Fitting an antibody Fv to a charged surface of CbiX

A surface crowded with arginines and acidic side chains poses an awkward problem: a binder must replace the water around those charges while finding enough nonpolar surface to pack against. Here that surface belonged to the cobalamin biosynthesis protein CbiX from Rhodocyclales. All structures and outcomes below were predicted by computer, and none was measured.

Target sequence: MDALILLAHGARDPDWAAPLRRLQEVVGRQTDAEVHLAFLEFMLPTLPVAIDTAVERGASRISVLPVFLAQSGHVKRDLPEILAQAQSRHPQVSLDLYPALGEAPEVIAALAAAALRAHDGA

Starting Fv: VH: QVQLVQSGAEVKKPGASVKVSCKASGYIFTDSIMHWVRQAPGQGLEYMGWIYPYNGNTNYAQKFQGRVTMTRDTSISTVYMEVRRLRSDDTAVYYCATSFFPDGVWGQGTLVTVSS VL: DIVMTQSPSSLSASVGDRVTITCRASQNIVDNLHWYQHEPGKAPKLLIYAINKLEGGVTSRFSGSGSGTDFTLTISTLQPEDFATYYCLQDFGKTDTFGGGTKVDIK

Co-folded model of the target and the binder:
Amino acid sequence: MDALILLAHGARDPDWAAPLRRLQEVVGRQTDAEVHLAFLEFMLPTLPVAIDTAVERGASRISVLPVFLAQSGHVKRDLPEILAQAQSRHPQVSLDLYPALGEAPEVIAALAAAALRAHDGA
Amino acid sequence: QVQLVQSGAEVKKPGASVKVSCKASGYIFTDSIMHWVRQAPGQGLEYMGWIYPYNGNTNYAQKFQGRVTMTRDTSISTVYMEVRRLRSDDTAVYYCATSFFPDGVWGQGTLVTVSS
Amino acid sequence: DIVMTQSPSSLSASVGDRVTITCRASQNIVDNLHWYQHEPGKAPKLLIYAINKLEGGVTSRFSGSGSGTDFTLTISTLQPEDFATYYCLQDFGKTDTFGGGTKVDIK
């Protein structure tokens, strides 16, 4: 089966992840793929663990989607290395890293619409 | 603040249909899945299904396949849940709810009584 | 649909008791397991999400544990306001399932 891993930065405050769990729900209910969350820092599971879990559950295709507006230089370097190590552990699995959501034009349009609504809200 | 206001109680005969409305306010209606849950007298909570108001996609628990239809009207931020071919064991309080965690909000409930 | 088997179906306890409620899923649901408190005449209240994460405003007397298929809700020191029915909920995949509920009654 297919798995989609929504990758977020993480934070020490567990409530930080609430919007990401909402996104996981909306996406997961509308696809046959399994949708997992993973975090770079402070929260579990980490990306390597989330990949291993998806493989254990029978995933043959895994897509990693960074839920970021922008990527820092070290994130751009470190993600490919994490994926390379995971691919080495699971040579039979198709493992892909997608561009961050912040690079999608429709995401910018949605953020703009939300900002305009907040400004216009009485 | 998020608020879900449901339509009022209904009394129906077996074989009829019922359509319960759930009007949302205090958030962007199309951003969140809307869930429906019921509780029959003396019974536990029973999950019925969901609708995603953005695109109208639905999914129903196996028990309700073929008898339940959920729709929405985005112009008035309202979801509708219809149960057809009612039976006496469909007597229950029906709830709409936003995403259950972490900020789930539930409607006040709608009592549907099915009796001959 | 994923079946959730919750036990016990009811229990009697006194204020100050430690209460333990379990749920078992028919398949691995990862961490997609949540606990609700329900009093008649009120909407269900989320207590714990994702196995062990406490919902904001919920007392730390509630805790959750488990993994995969076996999950536990614990109330460390039962208080008068805790007499209610408790449900586990799984939301793995496309359709949710509640456990059968555990009614906690005053002894």
């Amino acid at each position: 089966m297919d798995a989609l891993i929504l990758l977020a930065h993480g934070a020490r405050d567990p409530d930080w992840a609430a919007p990401l769990r909402r996104l996981q729900e909306v996406v997961g209910r509308q696809t046959d793929a399994e949708v997992h969350l993973a975090f770079l820092e402070f929260m579990l599971p980490t990306l390597p663990v989330a990949i291993d879990t998806a493989v254990e559950r029978g995933a043959s295709r895994i897509s990693v989607l960074p839920v970021f507006l922008a990527q820092s230089g070290h994130v751009k370097r470190d993600l490919p290395e994490i994926l390379a190590q995971a691919q080495s552990r699971h040579p039979q699995v198709s493992l892909d890293l997608y561009p961050a959501l912040g690079e999608a034009p429709e995401v910018i349009a949605a953020l703009a619409a939300a900002a305009l609504r907040a400004h216009d809200g009485a | 603040q998020v608020q879900l206001v449901q339509s009022g109680a209904e009394v129906k005969k077996p074989g009829a249909s019922v359509k319960v409305s759930c009007k949302a306010s205090g958030y962007i209606f199309t951003d969140s899945i809307m869930h429906w849950v019921r509780q029959a007298p003396g019974q536990g909570l029973e999950y019925m299904g969901w609708i995603y108001p953005y695109n109208g996609n639905t999914n129903y628990a196996q028990k309700f396949q073929g008898r339940v239809t959920m729709t929405r009207d985005t112009s008035i931020s309202t979801v509708y849940m219809e149960v057809r071919r009612l039976r006496s064991d469909d007597t229950a309080v029906y709830y709409c709810a936003t995403s259950f965690f972490p900020d789930g909000v539930w409607g006040q409930g709608t009592l549907v009584t099915v009796s001959s | 649909d994923i079946v959730m088997t919750q036990s016990p179906s009811s229990l009697s306890a006194s204020v100050g008791d430690r209460v333990t409620i379990t749920c078992r899923a028919s398949q691995n649901i990862v961490d997609n397991l949540h606990w609700y408190q329900h009093e008649p005449g009120k909407a269900p209240k989320l207590l714990i999400y994702a196995i062990n994460k406490l919902e904001g405003g919920v007392t730390s007397r509630f805790s959750g544990s488990g993994s995969g298929t076996d999950f536990t809700l614990t109330i460390s020191t039962l208080q008068p306001e805790d007499f209610a029915t408790y449900y586990c909920l799984q939301d793995f995949g496309k359709t949710d399932t509640f456990g059968g509920g555990t009614k906690v009654d005053i002894k």

HC and LC mark the binder's heavy and light chains, each numbered sequentially, and unprefixed residues belong to the target. Each trial was compared with the parent sequence, the best design up to that point.

Trial 1, D to E at position 31 in LC CDR1, left predicted binding about the same. The aspartate had formed a salt bridge with R21, whereas the longer glutamate only grazed R21, L44 and P45. The edit was not kept.

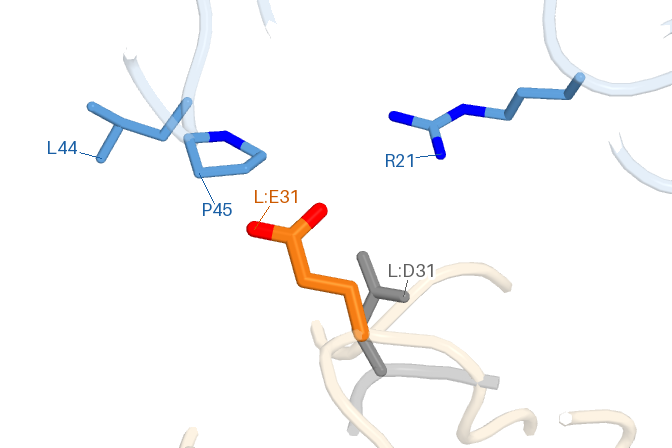
LC D to E at position 31 near R21, L44 and P45, with the old side chain gray, the new one orange and target residues blue. Only one of the repeated predictions is pictured each time, with dashes for its possible hydrogen bonds; the text goes by what most predictions agree on, which may be fewer bonds.

Trial 2, Y to L at position 52 in HC CDR2, came out far behind in the prediction. The tyrosine had rested against V26 and Q30, and with leucine the complex could not be placed reliably. A branched aliphatic group probably could not replace the broad ring.

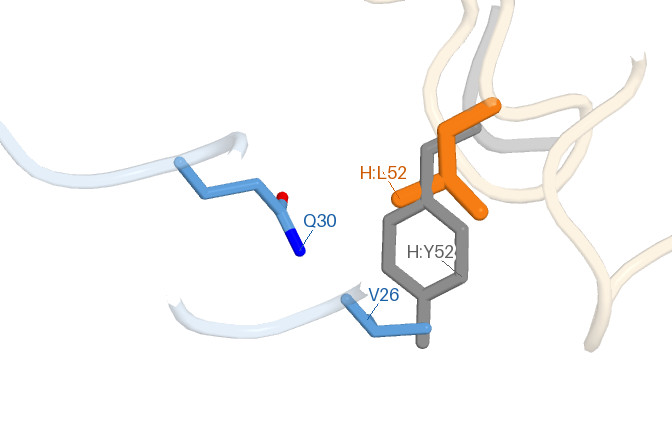
HC Y to L at position 52, with V26 and Q30.

Trial 3 combined Y to A at position 49 in the LC framework with F to N at position 92 in LC CDR3, and was computed to be neutral. LC Y49 had only brushed P14 and D15, and alanine made no lasting contact. LC F92 had packed against E34 and R57, while asparagine merely skimmed R57. The LC D31 salt bridge also disappeared. The contacts do not explain why these losses cost so little, and neither edit was kept.

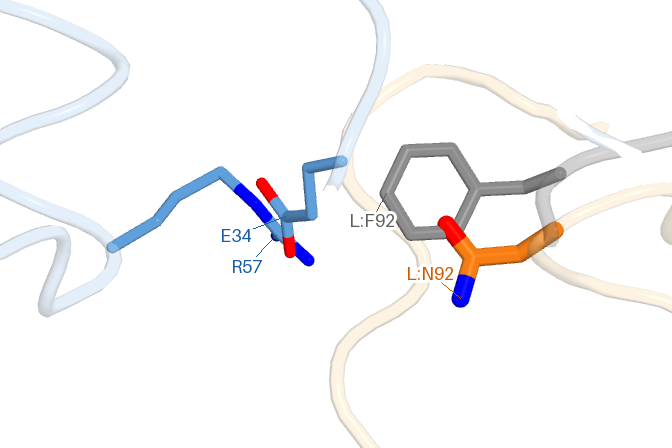
LC F to N at position 92, with E34 and R57.

Trial 4, N to Y at position 28 in LC CDR1, made no real difference to the prediction. A backbone hydrogen bond to R57 gave way to ring packing on that arginine, but LC F92 lost its own contact there. One aromatic contact seemingly just replaced another, and the parent sequence stood.

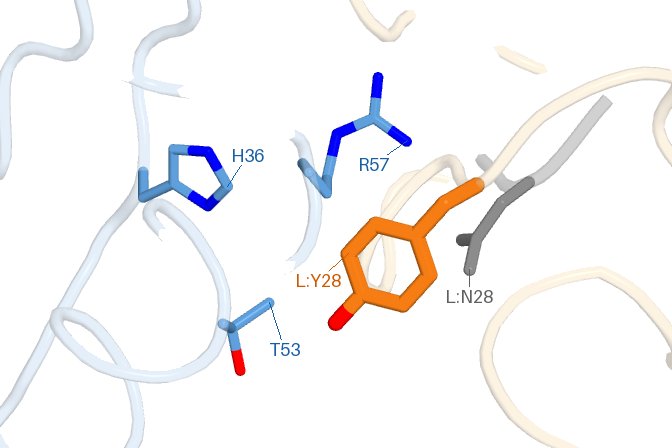
LC N to Y at position 28, with H36, T53 and R57.

Trial 5 paired N to L at position 28 in LC CDR1 with K to Y at position 53 in LC CDR2, and was predicted to improve binding. Leucine kept the backbone bond to R57 and packed against E56 and R57, whose side chains offer nonpolar stems. Tyrosine removed a positive charge near R21 and lay against P14. Elsewhere, LC Y49 gained a hydrogen bond to the D15 backbone, while HC S99 lost one to E25. Better packing and less repulsion were both plausible causes, and the credit could not be divided. Both edits entered the parent sequence.

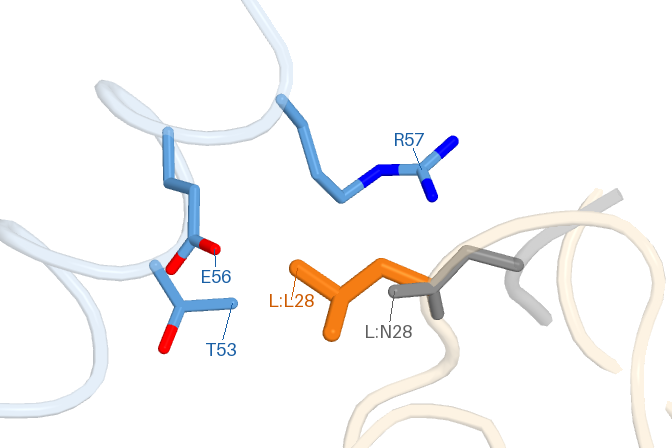
LC N to L at position 28, with T53, E56 and R57.

In trial 6, V to D at position 30 in LC CDR1 came out ahead in the prediction and was carried forward. Valine had touched P45, whereas aspartate packed against H36 and hydrogen-bonded to it. A carboxylate is a good partner for an imidazole NH, which likely outweighed the loss of the LC L28 backbone bond and the LC F92 contact with R57. LC Q27 now packed on that arginine.

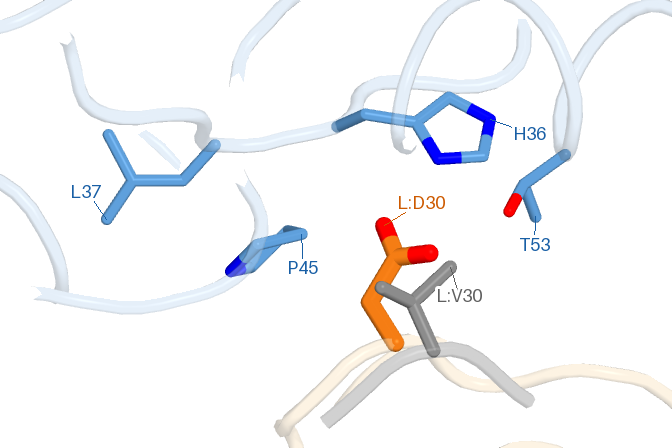
LC V to D at position 30, with H36, L37, P45 and T53.

Trial 7, K to Q at position 94 in LC CDR3, was computed to be unfavorable. Both side chains hydrogen-bonded to the backbone of G28 and T31, so those contacts did not explain the drop. Lysine's charge may have suited the carbonyls at this helix end better than a neutral amide did.

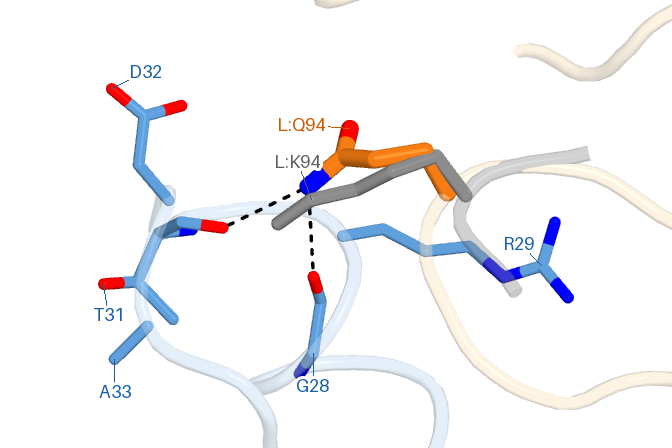
LC K to Q at position 94, with G28, T31 and D32.

Trial 8, F to N at position 92 in LC CDR3, this time alone, was predicted to impair binding severely. The ring had been lying against E34 and H36, and asparagine held no stable contact. LC Q27 also lost R57, and LC L28 lost T53. Given the neutral result in trial 3, the ring may have become important only once it packed on H36 beside LC D30, although that earlier trial also carried a second edit.

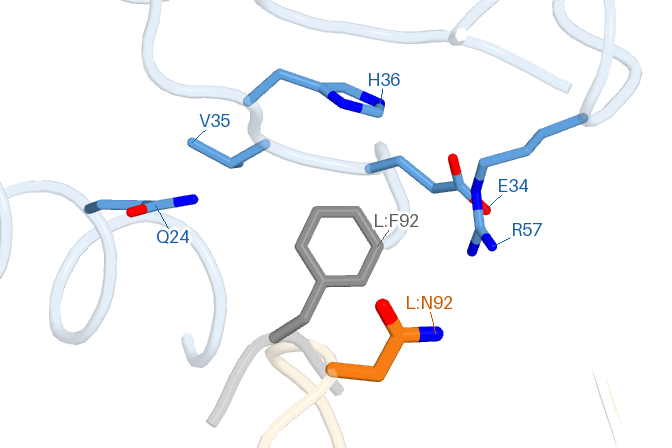
LC F to N at position 92, with E34, H36 and R57.

Trial 9 made two LC CDR1 edits, Q to M at position 27 and L to P at position 28, and fell behind in the prediction. Methionine still packed on R57 but could not reproduce glutamine's hydrogen bond to it. Proline retained E56 and R57 and restored a backbone bond, but missed T53, which leucine had reached. Either loss, or a stiffer loop, could have been responsible.

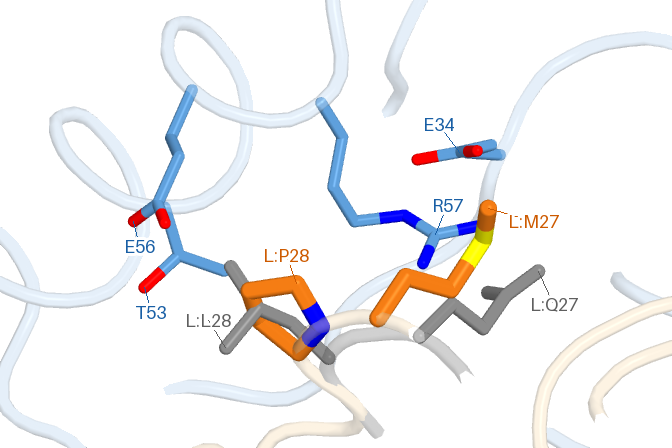
LC Q to M at position 27 and L to P at position 28, with T53, E56 and R57.

For trial 10, Y to R at position 53 in LC CDR2, the computed effect was strongly unfavorable. Tyrosine had covered P14 and M43, whereas arginine kept only P14 and put a positive charge back beside R21. LC K94 also traded its bonds to the target backbone for a salt bridge with D32. Repulsion and poorer packing probably both contributed.

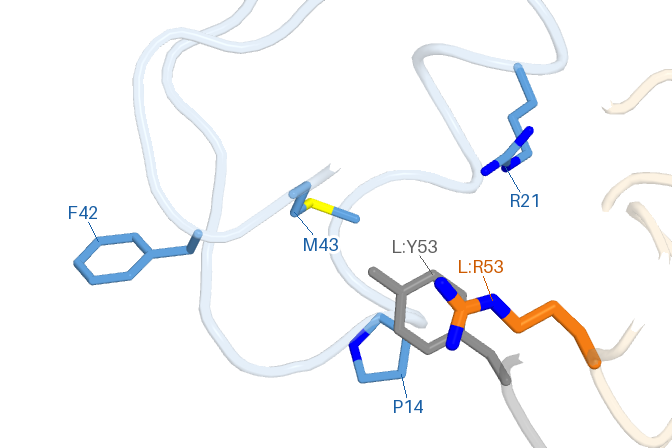
LC Y to R at position 53, with P14, R21 and M43.

Trial 11 joined N to D at position 32 in LC CDR1 with Y to R at position 53 in LC CDR2, and finished far behind in the prediction. LC N32 had made only glancing contact with Q24, and the variant had no dependable binding geometry. Since the arginine was already costly alone, little could be inferred about the aspartate except that it offered no rescue.

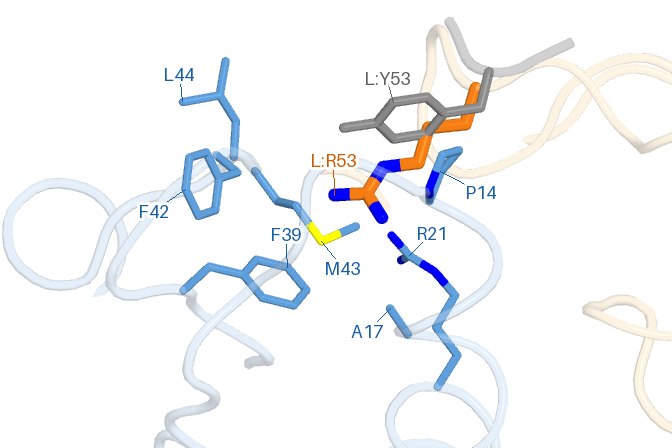
LC Y to R at position 53, laid onto the parent sequence's pose, with P14, R21 and M43.

Trial 12, with Y to D at position 53 in LC CDR2 and F to V at position 92 in LC CDR3, was predicted to impair binding greatly. Neither new residue stayed in contact with the target, so the ring contacts with P14, M43, E34 and H36 were gone. An acid might have been expected to suit nearby R21, but it formed no salt bridge. Both side chains were perhaps too short, though their effects could not be separated.

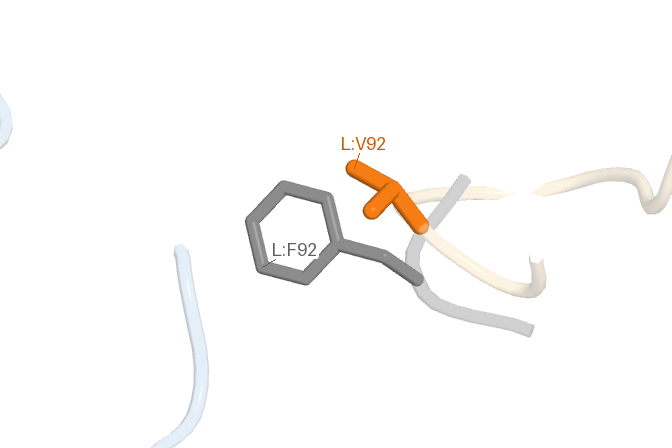
LC F to V at position 92, with the old binder laid onto the new pose and no target residue near enough to draw.

Trial 13 revisited D to E at position 31 in LC CDR1, which was now computed to be favorable and joined the parent sequence. The salt bridge with R21 was again given up, but glutamate packed against L44 and P45, which it had only grazed in trial 1. The intervening edits, perhaps the removal of LC V30 from P45, may have let its extra methylene settle there.

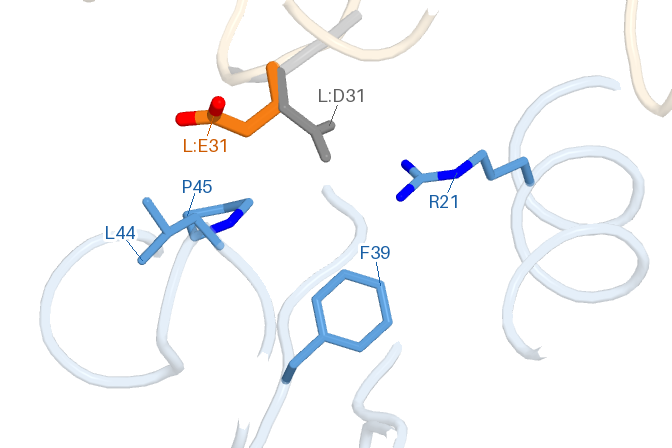
LC D to E at position 31, with R21, L44 and P45.

Trial 14 combined Y to N at position 52 in HC CDR2 with S to G at position 99 in HC CDR3, and came out far behind in the prediction. The edits removed the ring on V26 and Q30 and the hydroxyl bonded to E25, and no reliable complex emerged. This echoed trial 2, although glycine may have shared the blame.

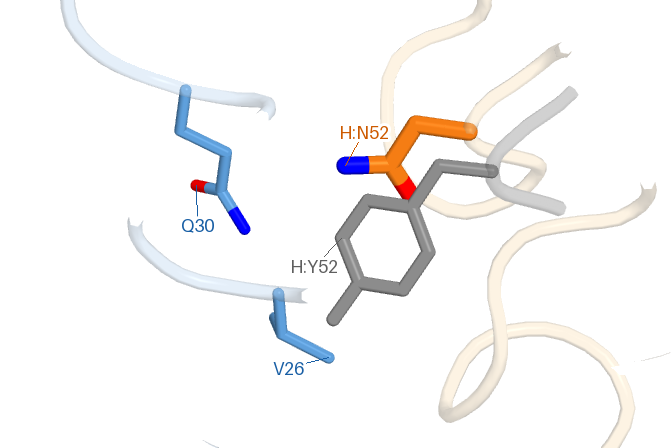
HC Y to N at position 52, with V26 and Q30.

The best design was that of trial 13, carrying LC L28, D30, E31 and Y53. It came out far ahead of the start in the prediction, with a confidently modelled interface.

Final Fv: VH: QVQLVQSGAEVKKPGASVKVSCKASGYIFTDSIMHWVRQAPGQGLEYMGWIYPYNGNTNYAQKFQGRVTMTRDTSISTVYMEVRRLRSDDTAVYYCATSFFPDGVWGQGTLVTVSS VL: DIVMTQSPSSLSASVGDRVTITCRASQLIDENLHWYQHEPGKAPKLLIYAINYLEGGVTSRFSGSGSGTDFTLTISTLQPEDFATYYCLQDFGKTDTFGGGTKVDIK

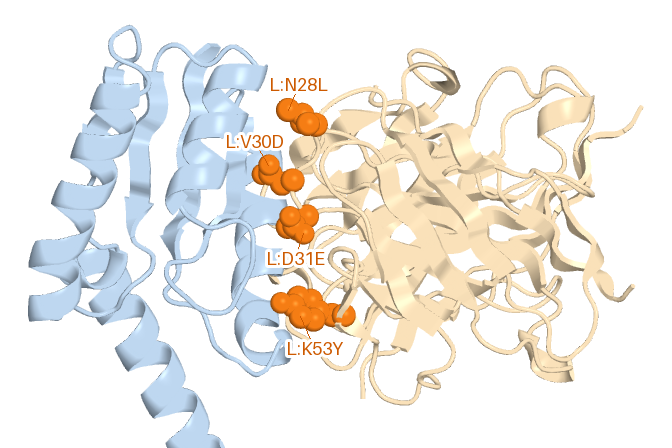
The final complex, with the target pale blue, the binder pale orange and the side chains that differ from the start as orange spheres.

Overall, the predictions favored aromatic rings at three positions: HC Y52 on V26 and Q30, LC Y53 on P14 and M43, and LC F92 on E34 and H36. In LC CDR1 they favored an aspartate at 30 to bond with H36 and, in that setting, a glutamate at 31 to reach L44 and P45. LC Q27 and L28 together covered R57, E56 and T53, while lysine was preferred to glutamine at LC 94 against the target backbone. Polar contacts from HC H35 to E25, HC N55 and N57 to Q30, and LC D96 to R29 were present in both the starting and final models but went untested. The predictions argued against putting a positive charge at LC 53 beside R21, and against shrinking the three rings once the surrounding contacts were in place.